The target was a LUD domain-containing protein from a candidate division KSB1 bacterium.

Target sequence: MKTSRERILKRLRTAAPAGHFLPSQSDGEIFVWQAGNQAEAITAFADKLALLKAEFYRVANTHEAATQLQALLMPLAHHDHKEAGRPQFLRHASVLLEEIMRQEPWLQANIAVQTENIAAREFAHYKAGITTVESLVARTGSIVVSSAGNGGRRLSVLPPFHIAIATLDQLVDSLDDAIANFRKSGRERLTSALTVITGPSRTADIEKILVLGAHGPKRLAVILVG

Starting minibinder sequence: DDDDDDDDDELLRLLTAPFNVELIITKNGVYIFIYDPDDDDDDDDEDKAILKFYFSFDGDDDDDELDEAIRRLDNMILEAVKELN

Computed backbone of the complex, before any changes:
């Protein structure tokens, strides 16, 4: 007897070329949705995040982003460690993130900057990973991060809470728009990996939440600035 | 009543499980990896991608082939999101 999960996974496998590393050139029907305007794209993205049980916050500027970020993190920083003074949250180097951190001393004190490739087990020490994005995809509610610009896959996937901070110009309609924009930027020449994250992991009750690996974050929030 | 809730929980988990897709874009092609969020994955020990794709750039129509592959991937993600209904 197949579970609903097995039926869904079978559909995903059937929609993609089966058993090949090299994909066949499918002539499958491609229906490309396009938003009529930016407000419609924002609404579509927010609706998809709600369906995915992810959180969406729209703020006007980096000061409001700092306020929102602190509101998300401060309840988690509450004080169940004997290792006082160790930052409990992790971010990558970014001009945007630095501007946000500058708005609030609490954020500066509690969010460490990833400096090197940290071993996967080290991410267990952090309650959230904070990243920027390459793109937000309105059609699917997806977040695109790159190894070159957004701290790498592990920062987005291994901490139990991923907070993605994006600007309005990074919201695109579809995944192919996101990839086209990335290629125009020239960063593809650096052999960058792109990770497309669609919703938080809902497998917390399946015993995998504490195991470091390919599981997505238990909780996902997007702060859209603009 | 709890048994009915267990079936709904299983379906909800399947419908809302994240789809982690990794694209590796090189000058010679694009690799696409789709990971099962339920698999035990240890980055130190093995790759657990359930689907792997590779598109090579081997002619004047490479951009068209990549665009079609990416649109198909977008549709697969959208169909999975729709199952959350």
């Amino acid at each position: 007897m197949k579970t609903s999960r097995e039926r869904i996974l079978k559909r995903l496998r059937t929609a993609a070329p089966a058993g090949h590393f090299l994909p066949s050139q499918s002539d499958g029907e491609i229906f490309v949705w396009q938003a009529g305007n930016q407000a419609e794209a924002i609404t579509a993205f927010a609706d998809k995040l709600a369906l995915l049980k992810a959180e969406f916050y729209r703020v006007a500027n980096t000061h409001e982003a700092a306020t929102q970020l602190q509101a998300l993190l401060m309840p988690l920083a509450h004080h169940d460690h004997k290792e006082a003074g160790r930052p409990q949250f992790l971010r990558h180097a970014s001009v945007l993130l630095e501007e946000i951190m500058r708005q609030e001393p609490w954020l500066q004190a509690n969010i460490a900057v990833q400096t090197e490739n940290i071993a996967a087990r080290e991410f267990a020490h952090y309650k959230a990973g904070i990243t920027t994005v390459e793109s937000l995809v309105a059609r699917t509610g997806s977040i695109v991060v790159s190894s070159a610009g957004n701290g790498g896959r592990r920062l987005s996937v291994l901490p139990p809470f991923h907070i993605a901070i994006a600007t309005l110009d990074q919201l695109v309609d579809s995944l192919d728009d996101a990839i086209a924009n990335f290629r125009k930027s020239g960063r593809e020449r650096l052999t960058s990996a792109l990770t497309v994250i669609t919703g938080p992991s809902r497998t917390a009750d399946i015993e995998k939440i504490l195991v470091l690996g390919a599981h997505g974050p238990k909780r996902l929030a997007v702060i859209l600035v603009g | 009543d709890d048994d009915d809730d267990d079936d709904d929980d299983e379906l909800l988990r399947l419908l809302t499980a994240p789809f982690n897709v990794e694209l590796i874009i090189t000058k010679n092609g694009v690799y696409i990896f789709i990971y099962d969020p339920d698999d035990d994955d240890d980055d130190d020990d093995e790759d657990k991608a359930i689907l792997k794709f590779y598109f090579s750039f081997d002619g004047d129509d490479d951009d068209d082939e990549l665009d079609e592959a990416i649109r198909r991937l977008d549709n697969m993600i959208l169909e999975a999101v729709k199952e959350l209904n």

Nothing here was measured; all structures and outcomes are computed predictions.

With the binder substitution Asp40→Glu, predicted affinity for the target was about maintained. The loop aspartate had formed a salt bridge with target Lys208, whereas the longer glutamate, in a shifted pose, only grazed target His215. That bridge therefore seemed dispensable. The starting sequence remained the working design.

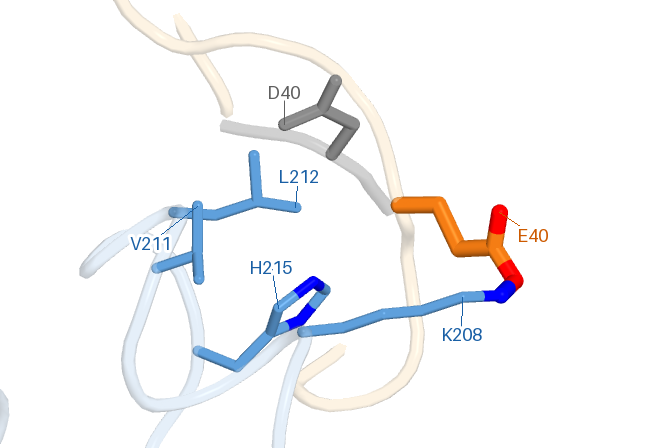
Asp40→Glu, with the old side chain gray, the new one orange, and target residues, including Lys208 and His215, blue. In every panel, a dashed line is a polar contact in that particular model; the text counts only contacts that most of the models share.

The design with Leu23→Gln, Lys52→Trp and Asp63→Glu was a weaker predicted binder than the working design. Leu23, on the first strand, had paired its backbone with target Leu194 and rested against target Ile179. Lys52 had skimmed target His20 and Phe21, and Asp63 had formed a salt bridge with target Arg183. The variant could not be placed reliably. A polar amide at the hydrophobic Leu23 site was a plausible, unproven cause.

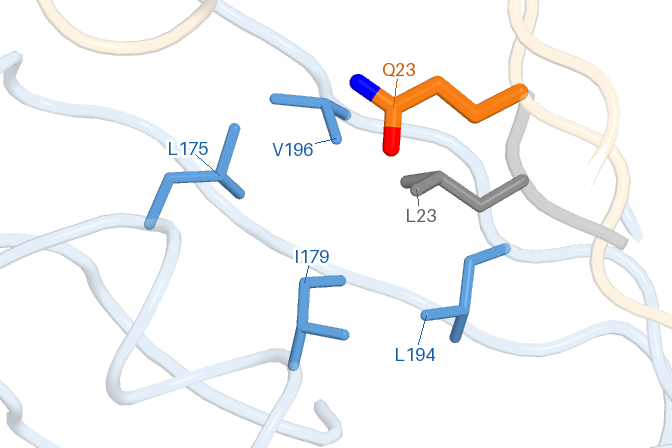
Leu23→Gln with target Leu175, Ile179, Leu194 and Val196.

The Ala17→Lys, Thr26→Lys and Asp67→Met variant gained predicted affinity and became the working design. Both lysines replaced marginal contacts and found no lasting partner. On the second helix, where Asp67 had been unengaged, methionine lay against target Asp176 and Ile179 as the pose shifted. Covering a hydrophobic side chain while removing an acid near Asp176 may have helped, although no substitution was tested alone.

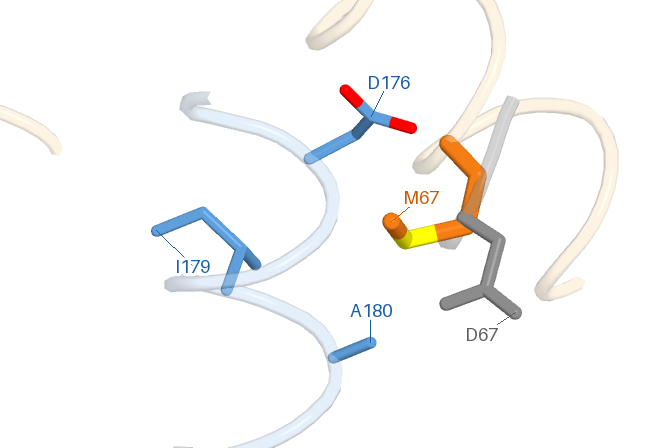
Asp67→Met with target Asp176, Ile179 and Ala180.

Incorporating Arg13→Lys was predicted to boost affinity, and it was carried forward. Neither side chain at this first-helix position held a contact with the target. Elsewhere, a salt bridge to target Arg153 passed from binder Asp41 to Asp40, and binder Val81 left target Lys48. These contacts did not explain the gain.

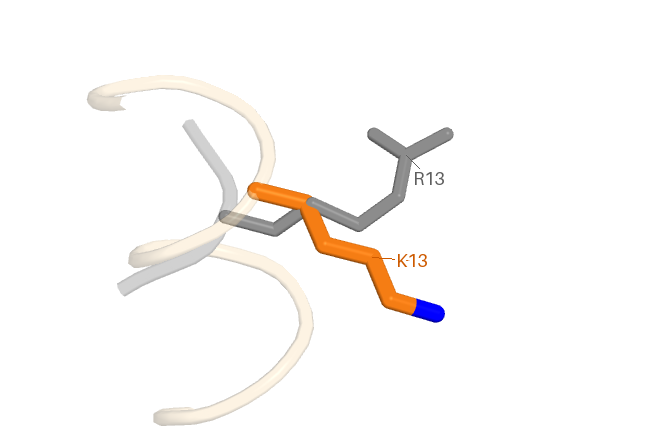
Arg13→Lys, with no target residue near enough to show.

In the model, Leu12→Tyr with Arg71→Tyr weakened the interface. Position 12 was unengaged either way. Arg71, on the second helix, had lain against target Ile30 and Phe31 and formed a salt bridge with target Asp176; tyrosine kept only Ile30. Binder Asp39 also lost its bridge to target Lys208. Lost charge pairing was the likeliest explanation, and the pair was dropped.

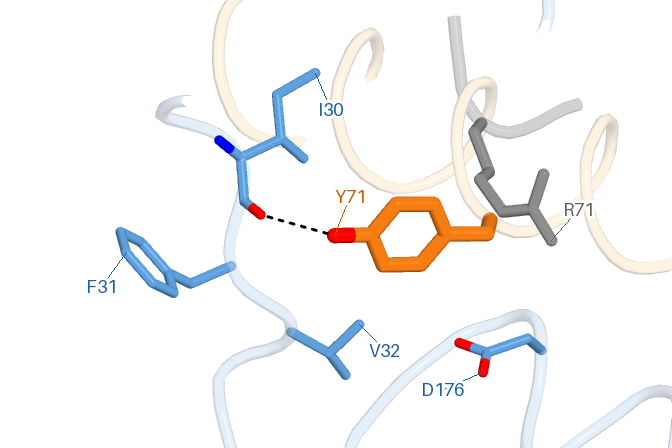
Arg71→Tyr with target Ile30, Phe31, Val32 and Asp176.

With Phe19→Tyr, Leu23→Val and Tyr54→Asn, the binder was expected to bind worse. Loop position 19 lost its faint contacts, and strand position 54 had none to lose. In the altered pose, Val23 lacked leucine's contact with target Ile179 and its backbone hydrogen bond to target Leu194. Binder Asn20 also lost a hydrogen bond to target Thr198, suggesting that the first strand had loosened.

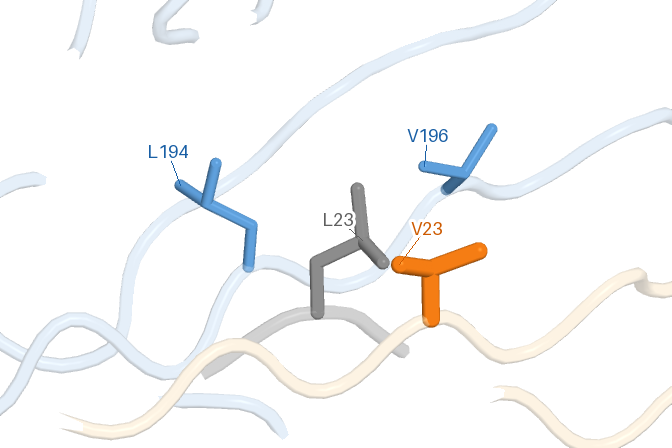
Leu23→Val with target Leu194 and Val196, the old binder overlaid on the new pose.

The Glu68→Asn variant's computed affinity was essentially maintained. Neither residue at this second-helix site engaged the target steadily. The pose moved, and binder Asp38 gained a hydrogen bond to target His215 while binder Asp39 lost its salt bridge to target Lys208. The working design was unchanged.

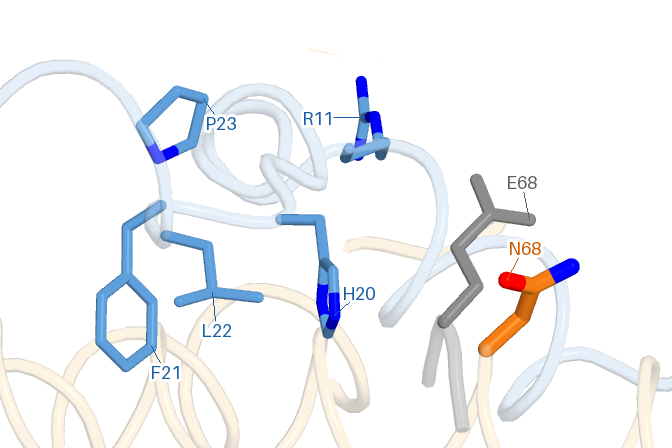
Glu68→Asn with target Arg11, His20, Phe21, Leu22 and Pro23.

The design with Pro18→Tyr and Phe19→Pro was a stronger predicted binder and became the working design. Pro18 had contacted target Leu52 and Thr198, whereas Tyr18 merely brushed target Arg202. However, where Phe19 had made only glancing contacts, Pro19 formed a backbone hydrogen bond with target Thr198 and settled against target Pro200 and Ser201. In the new pose, binder Asn20 and Leu23 met target Val157 and Val196, respectively. Proline restricts the backbone, so moving it along the loop may have improved the fit.

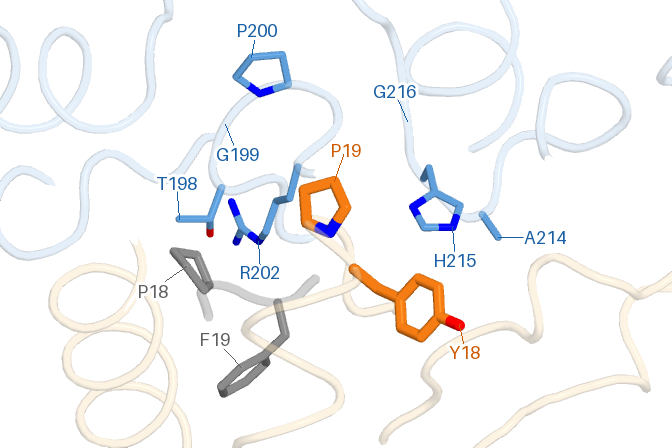
Pro18→Tyr and Phe19→Pro with target residues including Thr198, Pro200 and Arg202.

The Asp9→Ala and Glu79→Pro variant lost a great deal of predicted affinity. Neither position had a steady target contact before or after, yet the pose shifted: binder Pro19 moved from target Pro200 toward Thr198, and binder Asn20 left target Val157. Proline lacks the amide hydrogen that a helix needs, so it probably disturbed the second helix, which carried much of the interface.

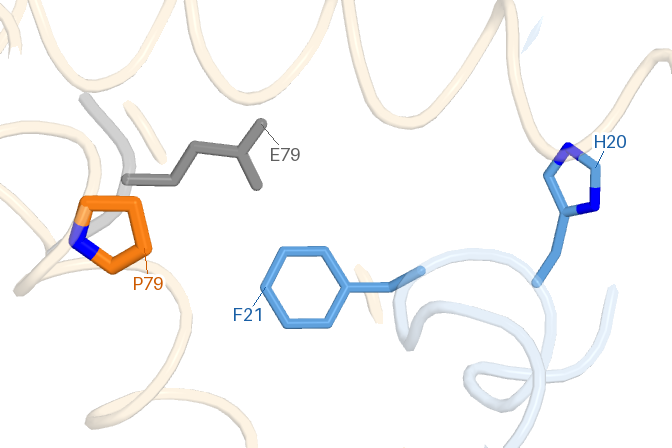
Glu79→Pro with target His20 and Phe21.

Incorporating Pro19→Thr, Asp62→Ala and Glu65→Gln hardly altered predicted affinity, and they were not kept. Thr19 preserved the backbone bond to target Thr198 and lay along target Gly199 through Arg202, while positions 62 and 65 stayed unengaged. The backbone pairing may thus have mattered more than the proline ring.

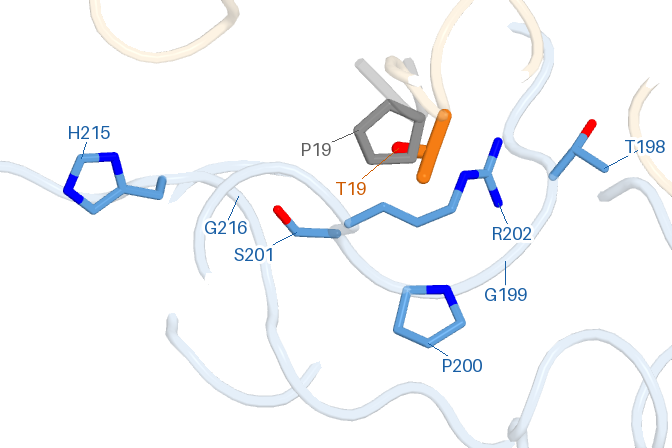
Pro19→Thr with target residues including Thr198 through Arg202.

According to the model, Leu23→Met weakened the interface. Methionine retained the backbone bond to target Leu194 but exchanged target Val196 for Leu175 and Ile179. Although the shifted pose added contacts elsewhere, binder Met67 lost target Ile179 and binder Asn20 lost target Val157. This lone substitution suggested that hydrophobicity was not enough at position 23, and that leucine's shape mattered.

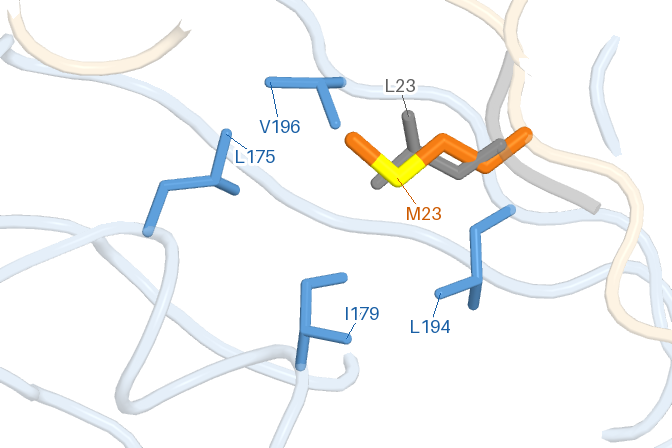
Leu23→Met with target Leu175, Ile179, Leu194 and Val196.

With Val21→Glu, Leu23→His and Leu73→Phe, the binder was expected to bind far worse. Val21 and Leu23 had paired their backbones with target Val196 and Leu194, and Leu73, on the second helix, had touched target Leu175. No dependable pose emerged. Added charge, polarity and bulk probably disrupted this hydrophobic region, but their effects could not be separated.

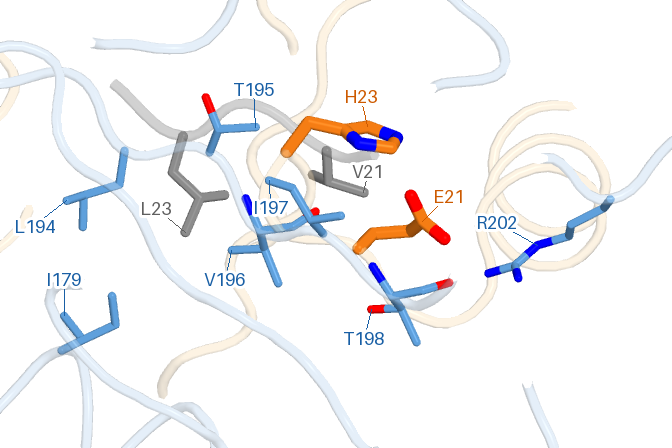
Val21→Glu and Leu23→His overlaid on the earlier pose, with target residues including Ile179, Leu194 and Val196.

The Ser56→Pro variant's predicted affinity was roughly maintained. Neither residue at this third-strand position held on to the target, which may explain the tolerance despite a shift in pose. Serine was retained.

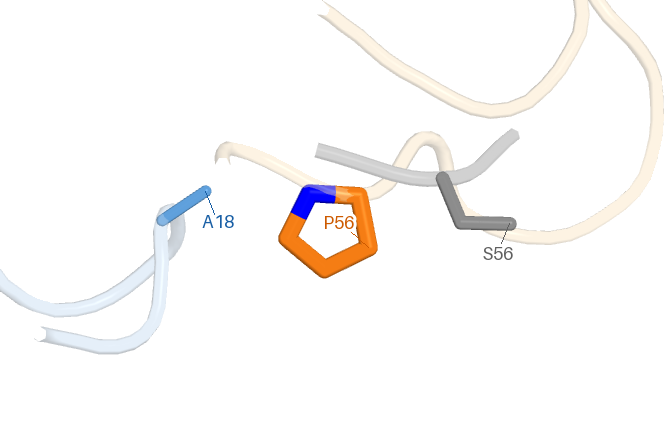
Ser56→Pro with target Ala18, the old binder overlaid on the new pose.

The design with Asp7→Ile and Asn20→Ile was comparable to the working design in predicted binding and was set aside. Ile7 gave the first helix a new contact with target Leu12, and Ile20 met target Val157 as asparagine had. Binder Leu15, meanwhile, lost a hydrogen bond to target Arg202, perhaps offsetting the added hydrophobic contact.

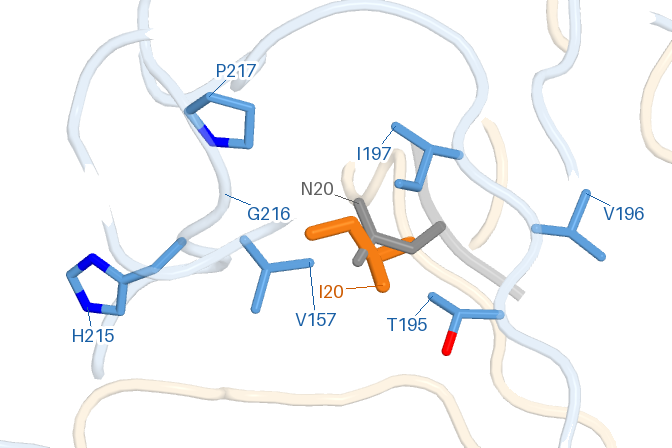
Asn20→Ile with target residues including Val157, Val196 and Ile197.

The Leu51→Ala variant gained affinity in the prediction and became the working design. The third-strand leucine had no persistent target contact, and alanine only grazed target Ala18. The pose shifted, bringing binder Asp42 against target Ala119 and binder Arg72 against target Pro23. Any benefit was probably indirect, with the smaller side chain letting the binder settle differently.

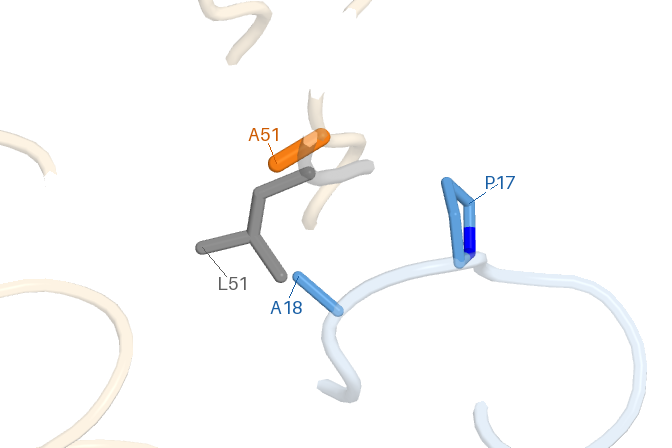
Leu51→Ala with target Pro17 and Ala18.

Incorporating Gly29→Lys and Glu79→Lys left computed affinity about the same, and neither was adopted. Both sites remained unengaged, although binder Arg72 lost target Pro23. Tolerance of lysine at position 79 suggested that losing glutamate had not caused the earlier drop with proline.

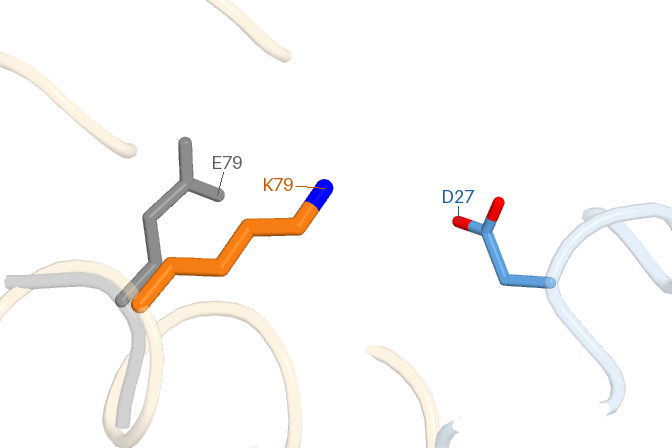
Glu79→Lys with target Asp27.

In the model, Glu46→Tyr, Ile50→Lys and Glu65→Gln left the interface about as strong as before. None of these loop, strand and helix positions engaged the target steadily in either form. A shifted pose brought binder Asp38 to target Thr203 and binder Asp40 into a salt bridge with target Arg153, without evident benefit. The substitutions were not kept.

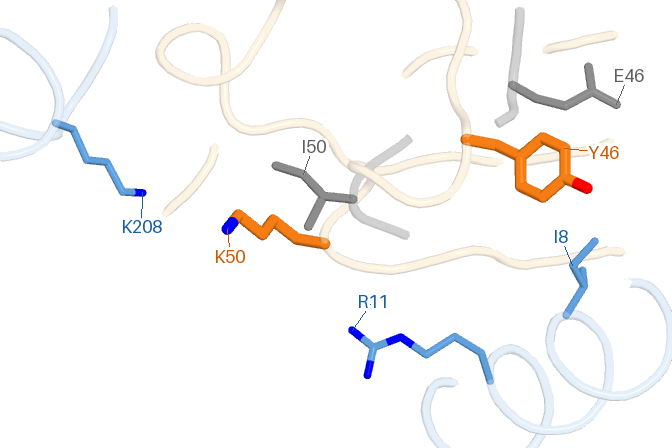
Glu46→Tyr and Ile50→Lys with target Ile8, Arg11 and Lys208.

The best design overall carried Arg13→Lys, Ala17→Lys, Pro18→Tyr, Phe19→Pro, Thr26→Lys, Leu51→Ala and Asp67→Met. It was predicted to be far better than the starting binder, with a confidently modelled interface.

Final sequence: DDDDDDDDDELLKLLTKYPNVELIIKKNGVYIFIYDPDDDDDDDDEDKAIAKFYFSFDGDDDDDELMEAIRRLDNMILEAVKELN

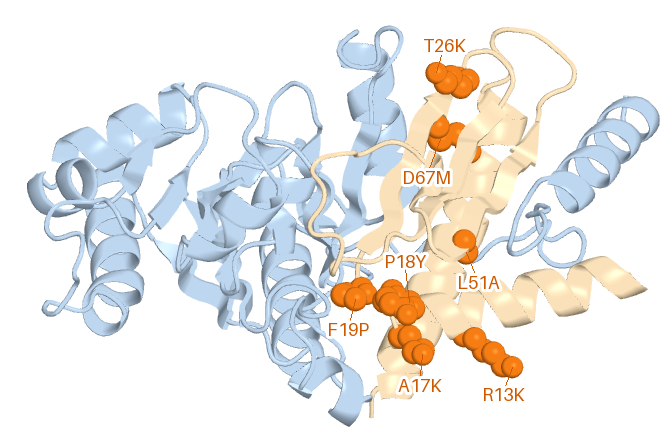
The final complex, with the target pale blue, the binder pale orange, and side chains that differ from the start as orange spheres.

The predictions favored a binder whose backbone at positions 19, 21 and 23 paired with target Thr198, Val196 and Leu194. Leucine was preferred at position 23, while proline or threonine served at 19, and asparagine or isoleucine at 20. On the second helix, the favored design set hydrophobic Met67, Ile70 and Leu73 against the target patch around Leu175 and Ile179. Around them, binder Asp63, Arg71 and Asp74 formed salt bridges with target Arg183, Asp176 and Arg139, respectively, though none of these helix residues was tested alone. Lys13 and Ala51 were each favored despite little or no direct contact. The predictions disfavored replacing Leu23, as well as combinations that made the pairing strand more polar, removed the charge of Arg71 or put proline into the second helix.